# Editing a minibinder against a putative zinc ribbon protein

The target was a putative zinc ribbon domain-containing protein from Bacteroidota.

Target sequence: MKTTDMNICQNCGIPIRSMSDFGTYADGSANTDYCFDCYQDGLFTDHIITLEEKMARNIAIAQKLGMTRSKAHQMAKSKLRGLSRWHKSRKKVSSKKKEQGDT

Starting binder: SAARRRRARRVLRRLIRELYRAILRSKSPREAYRLARRVVRRFRERYGRRHPELARVFAALLRAIDAGDALALANIDRPISEVFNRSLARQ

This is the structural model for those sequences.
């Protein structure tokens, strides 16, 4: 994939500038939506798999920094909607399907 | 080099993780900012010379911490990504 510096990891938000820094699908091909450290072998490496879990963590961080609960909720929703991993409202996938980290 | 850029990205990911861990374990907003400042200073000391492209990220984070900018810090990966992109785009 050819871009100047516009690839942003859709999991962590960090720019990806080198072909070797892209994540990989299970067949080894590059996934240009994620960086190497976030997505490997077709799976997210952090094993946090639900939007709900990610939202709760972001809200807690904002509240620890002194935000009101309302602003923290609004900020967390806005932040995660901008990243395509979380756009689809992924549900927790623990016991129903193959889990990340089992393969 | 590509290897150095990959290492810088890993440092940045580790920084974000350590920042969030420190903030989440704090007992008050004042402590959260203090712990966050300590984490950023530690990373700047350890990695700043080796990864000059991260220096702007460290500086931006310290400015946000010193200003008490909760919004900027709660969106760490967004501000860090934006600063990092601007750093690389400059000639």
């Amino acid at each position: 994939m050819k871009t100047t510096d516009m690839n942003i990891c859709q999991n962590c938000g960090i720019p990806i500038r080198s072909m070797s820094d892209f994540g990989t699908y299970a067949d080894g091909s590059a996934n240009t939506d994620y960086c190497f450290d976030c997505y490997q072998d077709g799976l997210f490496t952090d094993h946090i798999i639900t939007l709900e879990e990610k939202m709760a963590r972001n809200i807690a961080i904002a509240q620890k920094l002194g935000m009101t609960r309302s602003k923290a909720h609004q900020m967390a929703k806005s932040k995660l909607r901008g990243l395509s991993r979380w756009h689809k409202s992924r549900k927790k996938v623990s016991s129903k399907k193959k889990e990340q980290g089992d393969t | 080099s590509a290897a150095r850029r990959r290492r810088a990205r890993r440092v940045l990911r580790r920084l974000i993780r350590e920042l969030y861990r420190a903030i989440l374990r704090s007992k008050s907003p004042r402590e959260a900012y203090r712990l966050a400042r300590r984490v950023v200073r530690r990373f700047r000391e350890r990695y700043g010379r080796r990864h000059p492209e991260l220096a702007r990220v460290f500086a931006a984070l310290l400015r946000a911490i010193d200003a008490g900018d909760a919004l900027a810090l709660a969106n760490i990966d967004r501000p860090i990504s934006e600063v990092f992109n601007r750093s690389l785009a400059r000639q």

All structures and binding effects here are model predictions, and experiments might show otherwise.

## Round 1: Ile23→Val, Tyr33→Arg, Leu73→Phe, Arg78→Ser

Binder Ile23, Tyr33 and Leu73 surrounded target Leu65, while Arg78 grazed target Lys79. The predicted effect on affinity was detrimental, and the starting design stayed. No reliable pose emerged, possibly because three side chains fitted around one leucine changed at once.

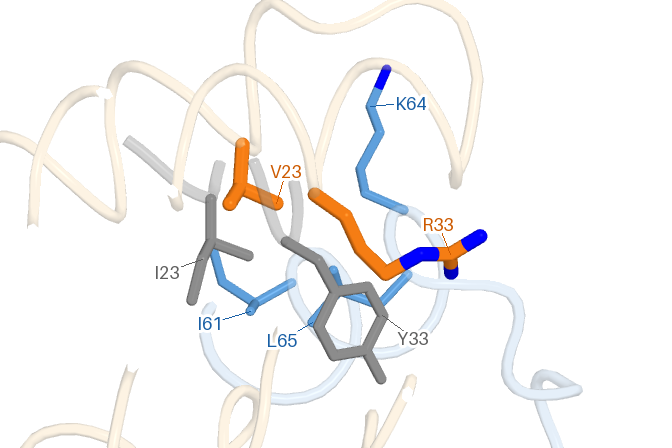
Ile23→Val and Tyr33→Arg near target Ile61, Lys64 and Leu65, with old side chains gray, new ones orange and target residues blue. These views use one predicted model apiece and draw its polar contacts as dashes; some don't hold up in repeat predictions, and the text doesn't count them.

## Round 2: Arg6→Asn, Asp77→Gly, Phe84→Ile, Asn85→Ser

Binder Arg6 skimmed target Ser20 and Asp21, Asp77 paired with target Lys79, and Phe84 and Asn85 rested on target Pro15. With these edits, predicted binding stayed put, and none was kept. The replacements made little or no contact, suggesting that the original interactions contributed little.

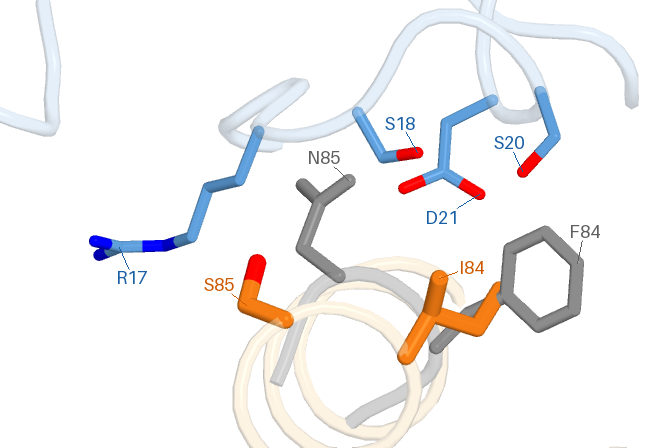
Asn85→Ser and Phe84→Ile near target Arg17, Ser20 and Asp21.

## Round 3: Tyr20→Met, Leu71→Asp, Ser81→Trp

Binder Tyr20 lay against target Ile61, Leu71 touched target Met67 and Met75, and Ser81 hydrogen-bonded to the backbone of target Gly13. The edits had essentially no effect on modelled binding and were dropped. In a shifted pose, Met20 still covered Ile61, Asp71 paired with target Lys79, and Trp81 reached target Cys12 and Ile14. Gains may have balanced losses.

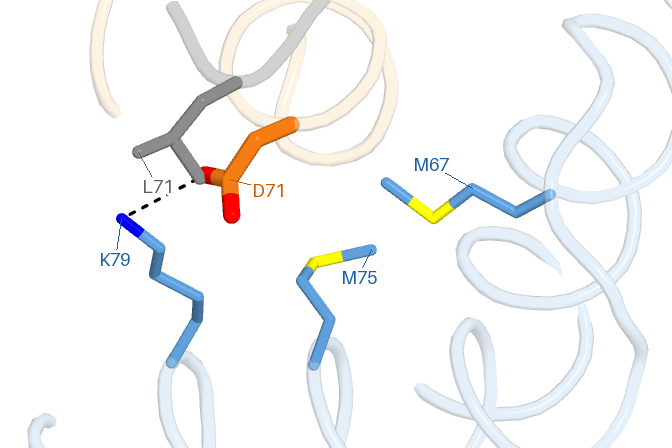
Leu71→Asp near target Met67, Met75 and Lys79.

## Round 4: Ala2→His, Leu24→Trp, Ala74→Asn

Binder Ala2 brushed target Ser18 and Ser20. Leu24 sat against target Ala60 and Ile61, and Ala74 against target Ala62 and Met75. The expected effect on affinity was unfavorable, so the edits were discarded. The binder could not be placed with confidence. A bulky indole or a polar amide may have fitted poorly against this nonpolar helical surface.

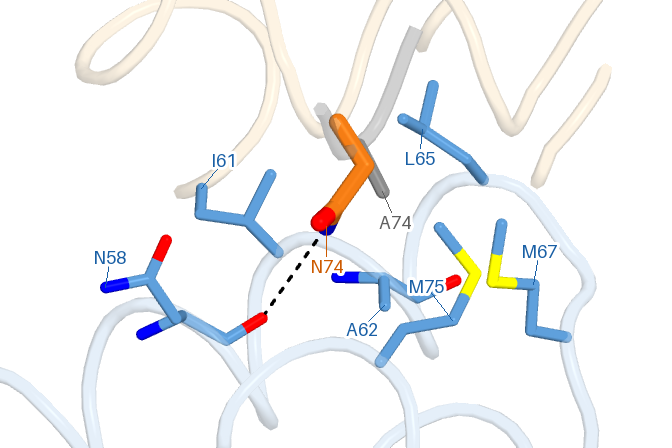
Ala74→Asn near target Ala62, Leu65 and Met75.

## Round 5: Arg9→Glu, Leu73→Tyr, Arg78→Glu, Phe84→Trp

Binder Arg9 formed a salt bridge with target Asp21. Leu73 touched target Leu65, Arg78 grazed target Lys79, and Phe84 covered target Pro15. With these edits, predicted binding went down, and they were dropped. The pose moved, with Tyr73 still on Leu65 but Trp84 making no lasting contact. Glu9 lost the salt bridge, and reversing a charge beside Asp21 was a plausible cause.

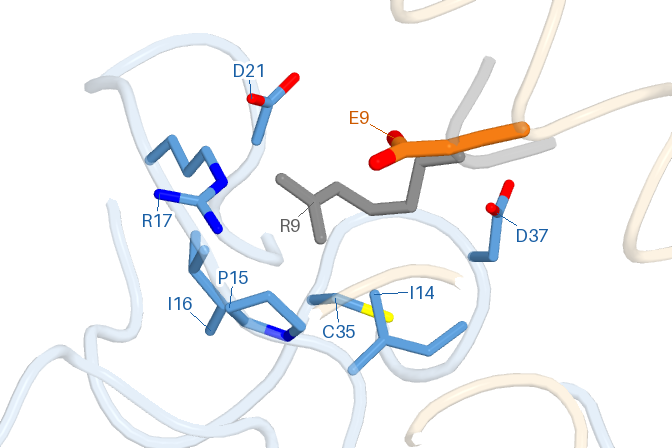
Arg9→Glu near target Ile14, Asp21 and Asp37.

## Round 6: Arg10→Asp, Tyr20→Asp, Ser81→Val

Binder Arg10 leaned on target Asp37, Tyr20 on target Ile61, and Ser81 bonded to the backbone of target Gly13. The edits left computed binding about unchanged and were not kept. Asp20 still touched Ile61 and paired with target Arg57, while Val81 met target Ile14. These gains may have offset the loss of position 10's contact and of binder Arg9's salt bridge.

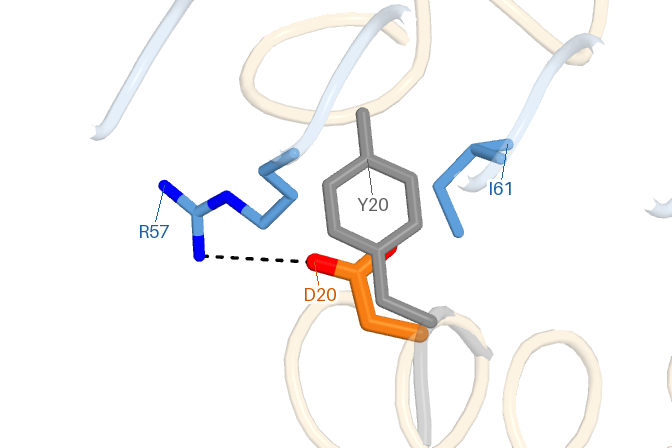
Tyr20→Asp beside target Arg57 and Ile61.

## Round 7: Tyr20→Ala, Leu71→Val, Leu73→His, Asn75→Asp

Binder Tyr20, Leu71 and Leu73 covered target Ile61, Met67, Met75 and Leu65, while Asn75 skimmed target Met75 and Lys79. The predicted effect on affinity was strongly detrimental, and the edits were discarded. No dependable pose remained. Positions 20 and 71 had tolerated other replacements, so the polar His73, or the combined loss of nonpolar surface, may have been responsible.

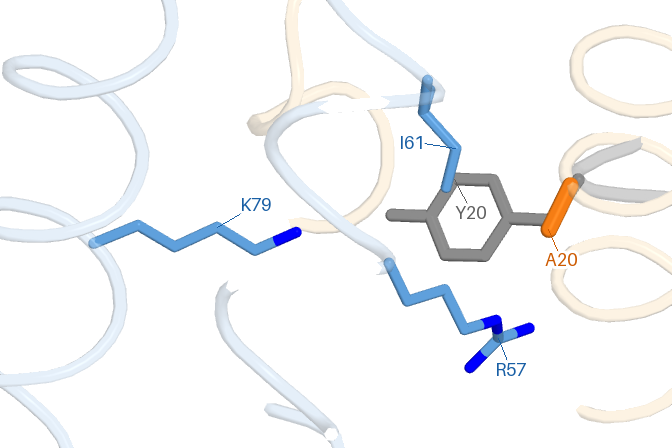
Tyr20→Ala near target Arg57 and Ile61.

## Round 8: Arg9→Ile, Arg10→Glu, Ser26→Tyr, Leu88→Gln

Binder Arg9 and Arg10 met target Asp21 and Asp37, Ser26 made a backbone hydrogen bond to target Lys64, and Leu88 touched target Arg17. With these edits, modelled binding fell sharply, and none was kept. The complex had no convincing arrangement. An acid at position 10 had been tolerated, making the loss of Arg9 or crowding by Tyr26 likelier explanations.

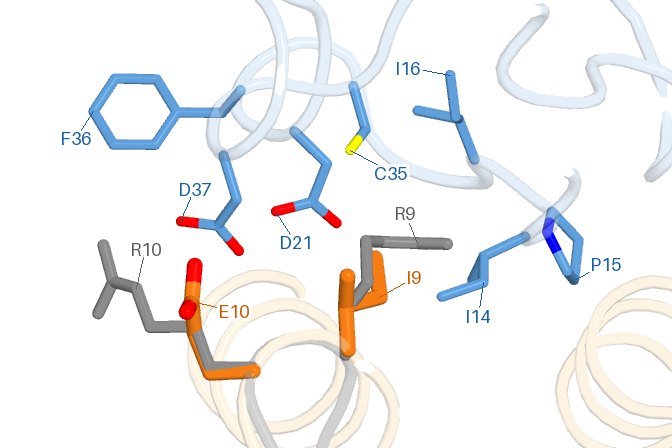
Arg9→Ile and Arg10→Glu near target Asp21, Phe36 and Asp37.

## Round 9: Arg6→Val, Ala70→Val, Ser81→Thr

Binder Arg6 grazed target Ser20 and Asp21, Ala70 touched target Leu65 and Met67, and Ser81 bonded to target Gly13. The edits made no real difference to predicted binding and were set aside. In a shifted pose, Val70 also reached target Ala62, Thr81 met target Cys12, and Val6 stayed peripheral. Position 70 apparently had room to spare.

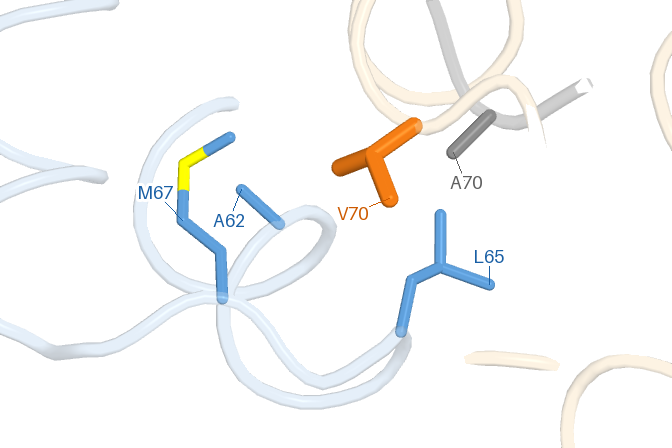
Ala70→Val beside target Ala62, Leu65 and Met67.

## Round 10: Arg9→Lys, Arg13→Tyr, Pro29→Lys, Ala70→Tyr

Binder Arg9 paired with target Asp21, and Arg13 leaned on target Asp37. Pro29 and Ala70 flanked target Leu65. No appreciable effect on affinity was expected, and the starting design remained the best design so far. The replacements preserved these contacts, with Lys9 adding target Phe36 and Tyr70 adding target Gly66. Lysine probably stood in for arginine because it kept the positive charge.

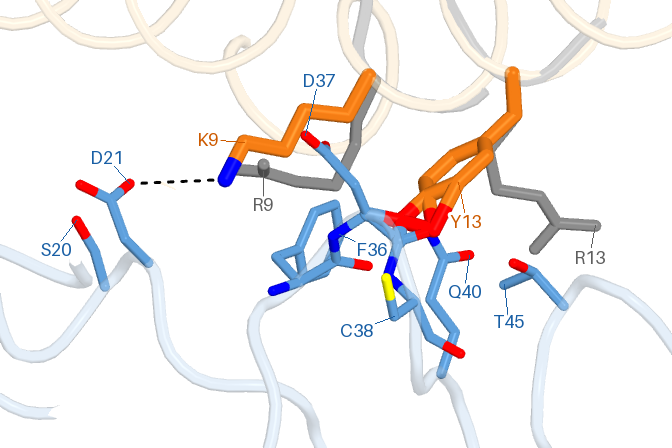
Arg13→Tyr and Arg9→Lys near target Asp21, Phe36 and Asp37.

## Round 11: Ile16→Met, Leu24→Asn, Tyr33→Arg, Ala89→Pro

Binder Leu24 touched target Ala60 and Ile61, and Tyr33 lay on target Leu65 and hydrogen-bonded to its backbone. Ile16 and Ala89 had no lasting target contact. With these edits, computed binding dropped steeply, and they were discarded. No trustworthy pose was found. As in rounds 1 and 4, replacing Tyr33 or Leu24 may have disrupted the hydrophobic patch.

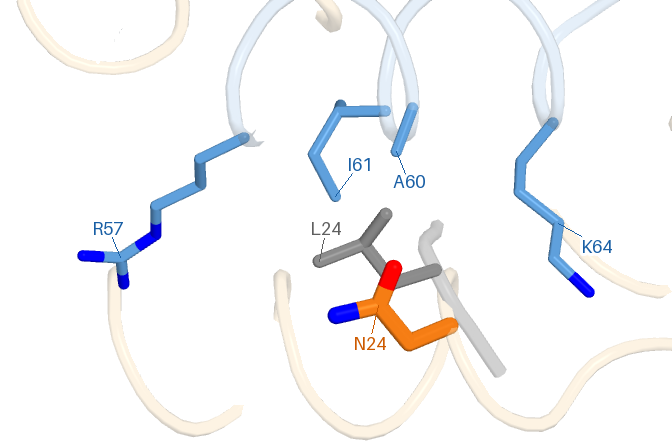
Leu24→Asn near target Ala60, Ile61 and Lys64.

## Round 12: Arg13→Tyr, Leu71→Ile, Pro79→Leu

Binder Arg13 rested on target Asp37 and Leu71 on target Met67 and Met75, while Pro79 made no consistent contact. The edits improved predicted binding, and all were carried forward. The pose shifted: Tyr13 met target Thr45, Ile71 kept only Met75, binder Ala74 reached target Ile61, and binder Asp77 paired with target Lys54.

The contacts did not clearly explain the gain, and Tyr13 had already appeared in a neutral variant. Leu79 stayed off the target, but removing a proline might have altered its helix.

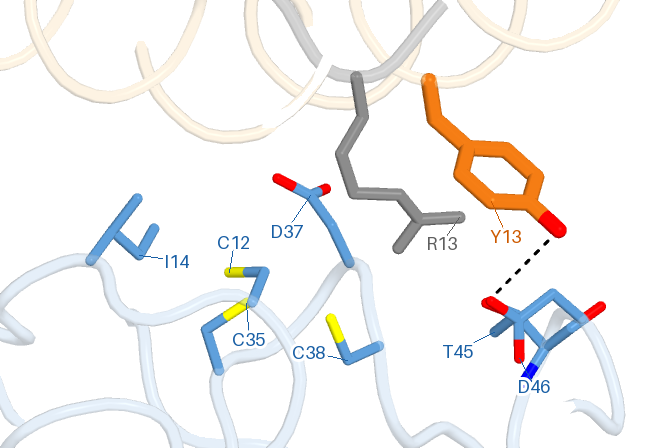
Arg13→Tyr near target Asp37, Cys38 and Thr45.

## Round 13: Ala2→Glu, Tyr13→Arg, Ser26→Ala, Asp77→Lys

Binder Ala2 brushed target Ser20, Tyr13 touched target Thr45, Ser26 bonded through its backbone to target Lys64, and Asp77 paired with target Lys54. The predicted effect on affinity was strongly beneficial, making this the best design so far.

In another shift of pose, Lys77 lay along target Cys12 and Ile14 and formed a salt bridge with target Asp37. The restored Arg13 contacted target Phe36 and Asp37 and hydrogen-bonded to target Gln40. Binder Arg9 gained target Ser20 and Phe36. Ala26 kept the backbone bond, and Glu2 made no stable contact. Two positive side chains around Asp37 probably outweighed some packing lost along the target's helices, though no edit was tested alone.

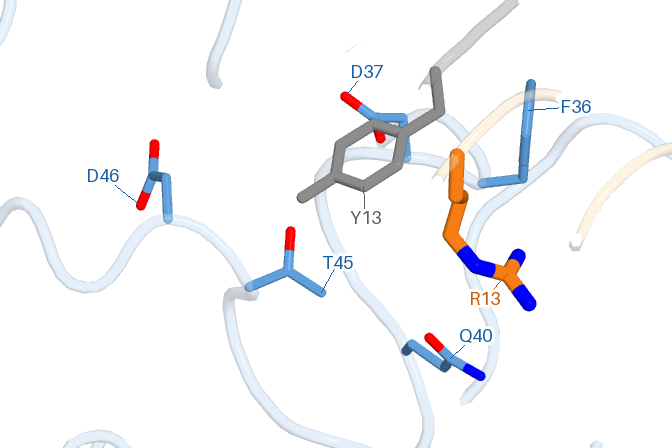
Tyr13→Arg beside target Phe36, Asp37 and Gln40.

## Round 14: Ile23→Thr, Ala26→Arg, Ala70→Ser, Phe84→Arg

Binder Ile23 touched target Ile61, Lys64 and Leu65, and Ala26 bonded to Lys64. Ala70 met target Leu65 and Met67, and Phe84 grazed target Asp21. With these edits, expected binding went far down, and none was kept. The pose became uncertain. Hydroxyls at positions 23 and 70 may have spoiled the nonpolar packing, and Arg26 could have repelled Lys64.

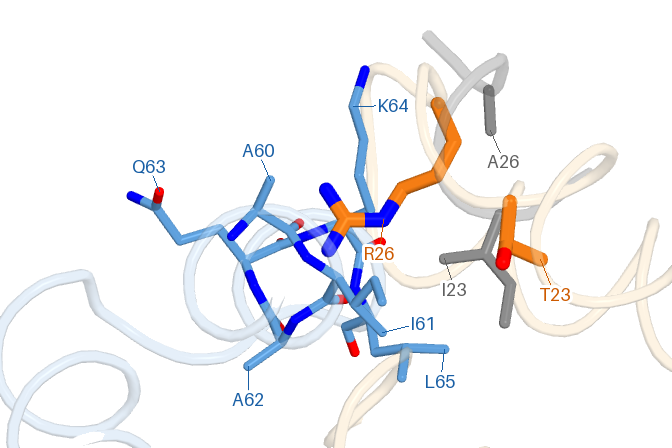
Ile23→Thr and Ala26→Arg near target Ile61, Lys64 and Leu65.

## Round 15: Ala8→Leu, Tyr33→Phe, Ala74→Met, Lys77→Arg

Binder Ala8 was off the interface, Tyr33 bonded to the backbone of target Leu65, Ala74 touched target Ala62 and Met75, and Lys77 paired with target Asp37. The edits weakened modelled binding and were dropped.

Arg77 kept the salt bridge, and Met74 also reached target Asn58, Ile61 and Leu65. However, Phe33 lacked the hydroxyl for its hydrogen bond, binder Ile23 left Ile61, and binder Leu24 and Asn75 lost hydrogen bonds. The larger methionine may have displaced its neighbors.

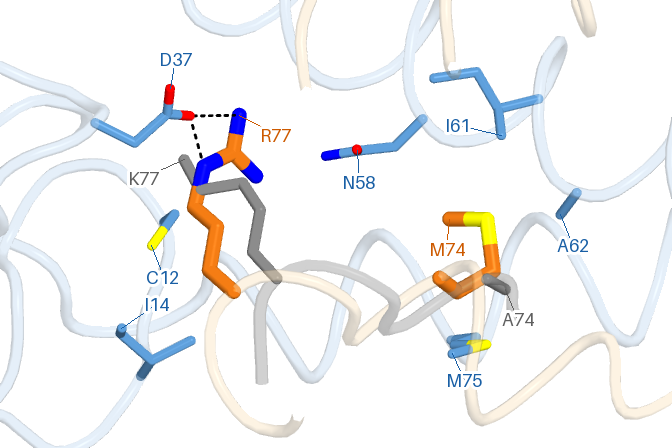
Ala74→Met and Lys77→Arg near target Ile14, Asp37, Ile61 and Ala62.

## Round 16: Ser28→Asp, Ala74→Thr, Asn75→Gly

Binder Ser28 skimmed target Lys64. Ala74 touched target Ala62 and Met75, and both it and Asn75 hydrogen-bonded to target Lys79. The predicted effect on affinity was negligible, so the edits were not kept. All three replacements made only glancing contact, while binder Pro29 gained target Lys64 and binder Arg78 gained target Ile14. The bonds to Lys79 appeared dispensable.

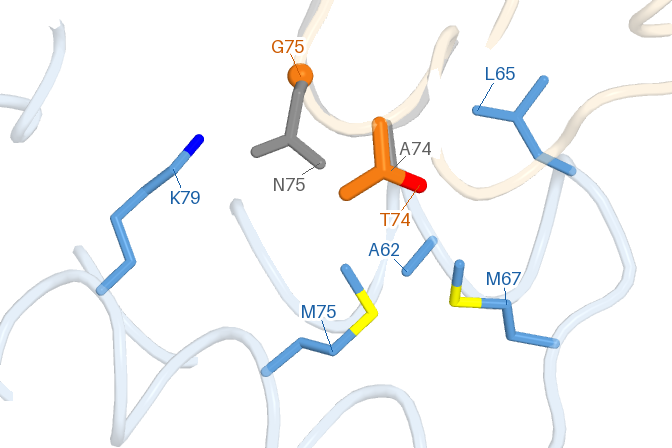
Ala74→Thr and Asn75→Gly near target Ala62, Met75 and Lys79.

## Round 17: Arg9→Ser, Arg13→His, Ile23→Asp, Pro29→Glu

Binder Arg9 and Arg13 held target Ser20, Asp21, Phe36, Asp37 and Gln40. Ile23 lay on target Ile61, Lys64 and Leu65, and Pro29 on target Gly66. With these edits, computed binding fell heavily, and they were discarded. No credible pose survived. Removing both arginines while putting an acid into the hydrophobic patch probably damaged both ends of the interface.

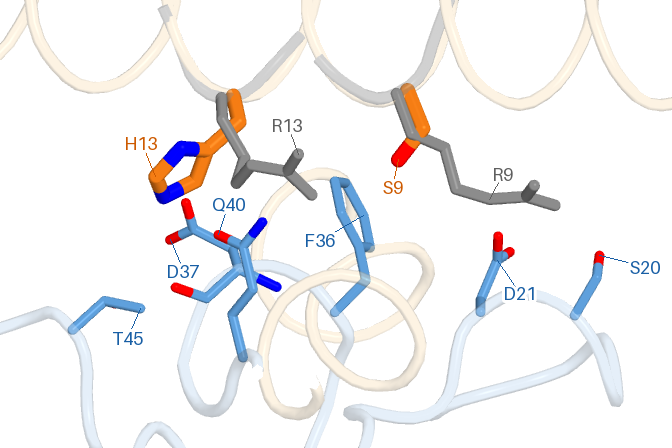
Arg13→His and Arg9→Ser near target Asp21, Phe36, Asp37 and Gln40.

## Round 18: Arg5→Glu, Arg78→Tyr, Ser81→Asn

Binder Arg5 had no lasting contact, Arg78 rested on target Pro15, and Ser81 grazed target Ile14, Pro15 and Asp21. The edits strengthened predicted binding, giving a new best design so far.

Glu5 hydrogen-bonded to target Ser20, and Tyr78 stayed on Pro15. Asn81 lay against Ile14 and bonded to both Asp21 and the Pro15 backbone. Binder Ile16 also reached target Phe36, and binder Glu82 paired with target Arg17. The added polar contacts likely helped, although the edits' separate shares were unknown.

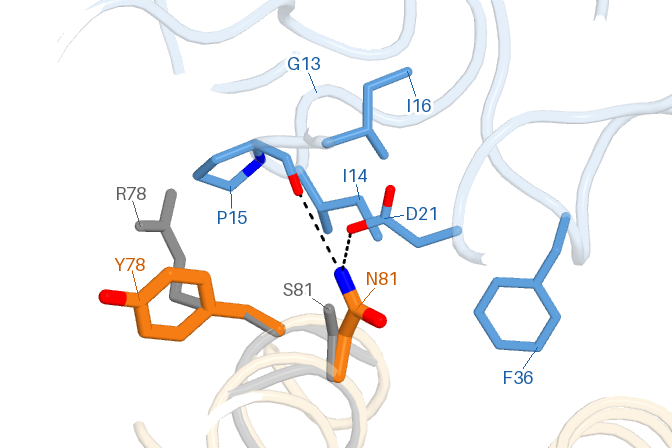
Ser81→Asn and Arg78→Tyr near target Ile14, Pro15 and Asp21.

## Round 19: Arg9→Gln, Leu73→Glu, Leu88→Ile

Binder Arg9 touched target Ser20, Asp21 and Phe36 and hydrogen-bonded to Ser20's side chain and backbone. Leu73 met target Leu65, and Leu88 was off the interface. The expected effect on affinity was detrimental, and the edits were dropped.

Gln9 kept only Phe36 and the backbone bond, and binder Glu5 lost its bond to Ser20. Glu73 paired with target Lys71, but both it and binder Ala70 came off Leu65. The new salt bridge apparently could not make up for these losses.

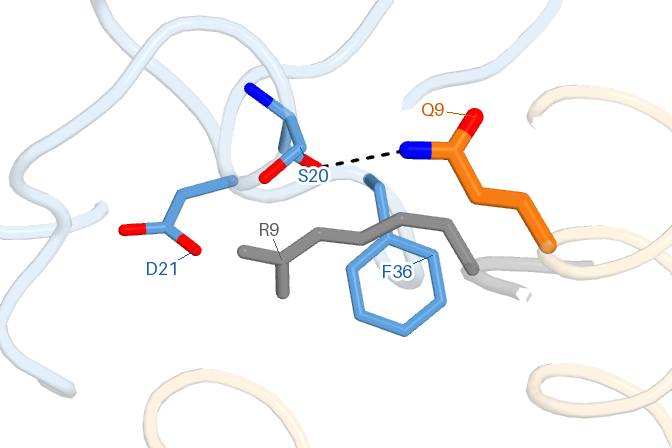
Arg9→Gln beside target Ser20, Asp21 and Phe36.

## The final design

The round 18 design was the best overall, with a confidently modelled interface and far better predicted binding than the start. It carried Ala2→Glu, Arg5→Glu, Ser26→Ala, Leu71→Ile, Asp77→Lys, Arg78→Tyr, Pro79→Leu and Ser81→Asn.

Final binder: SEARERRARRVLRRLIRELYRAILRAKSPREAYRLARRVVRRFRERYGRRHPELARVFAALLRAIDAGDAIALANIKYLINEVFNRSLARQ

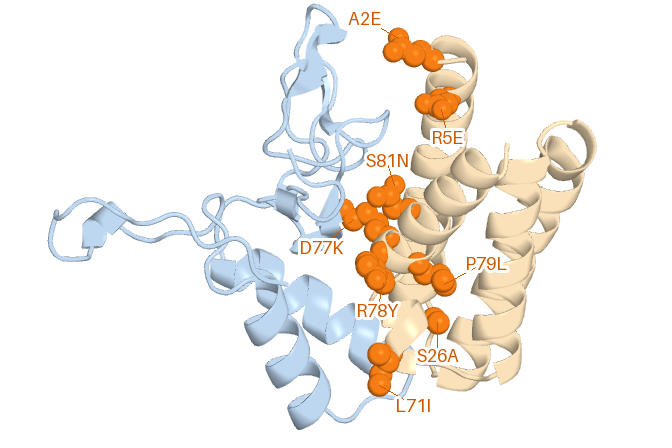
The final complex, with the target pale blue, the binder pale orange and side chains that differ from the start as orange spheres.

## What this target wants from a binder

Because edits came in groups, these preferences are inferences. Around target Ile61 and Leu65, the predictions favor close nonpolar packing from binder Ile23, Leu24 and Leu73, a hydrogen-bonding Tyr33, and small residues at 26 and 74. Positions 20 and 70 allow more variety.

Around target Asp21, Phe36 and Asp37, they favor long, positive side chains: arginine or lysine at binder position 9, with Arg13 and Lys77 flanking Asp37. Hydrogen-bonding partners such as binder Glu5 and Asn81 suit target Ser20, Asp21 and the Pro15 backbone.

The predictions argue against removing the positive charge at 9, placing polar residues at 23, 24 or 73, replacing Tyr33, or putting bulky side chains at 24, 26 or 74.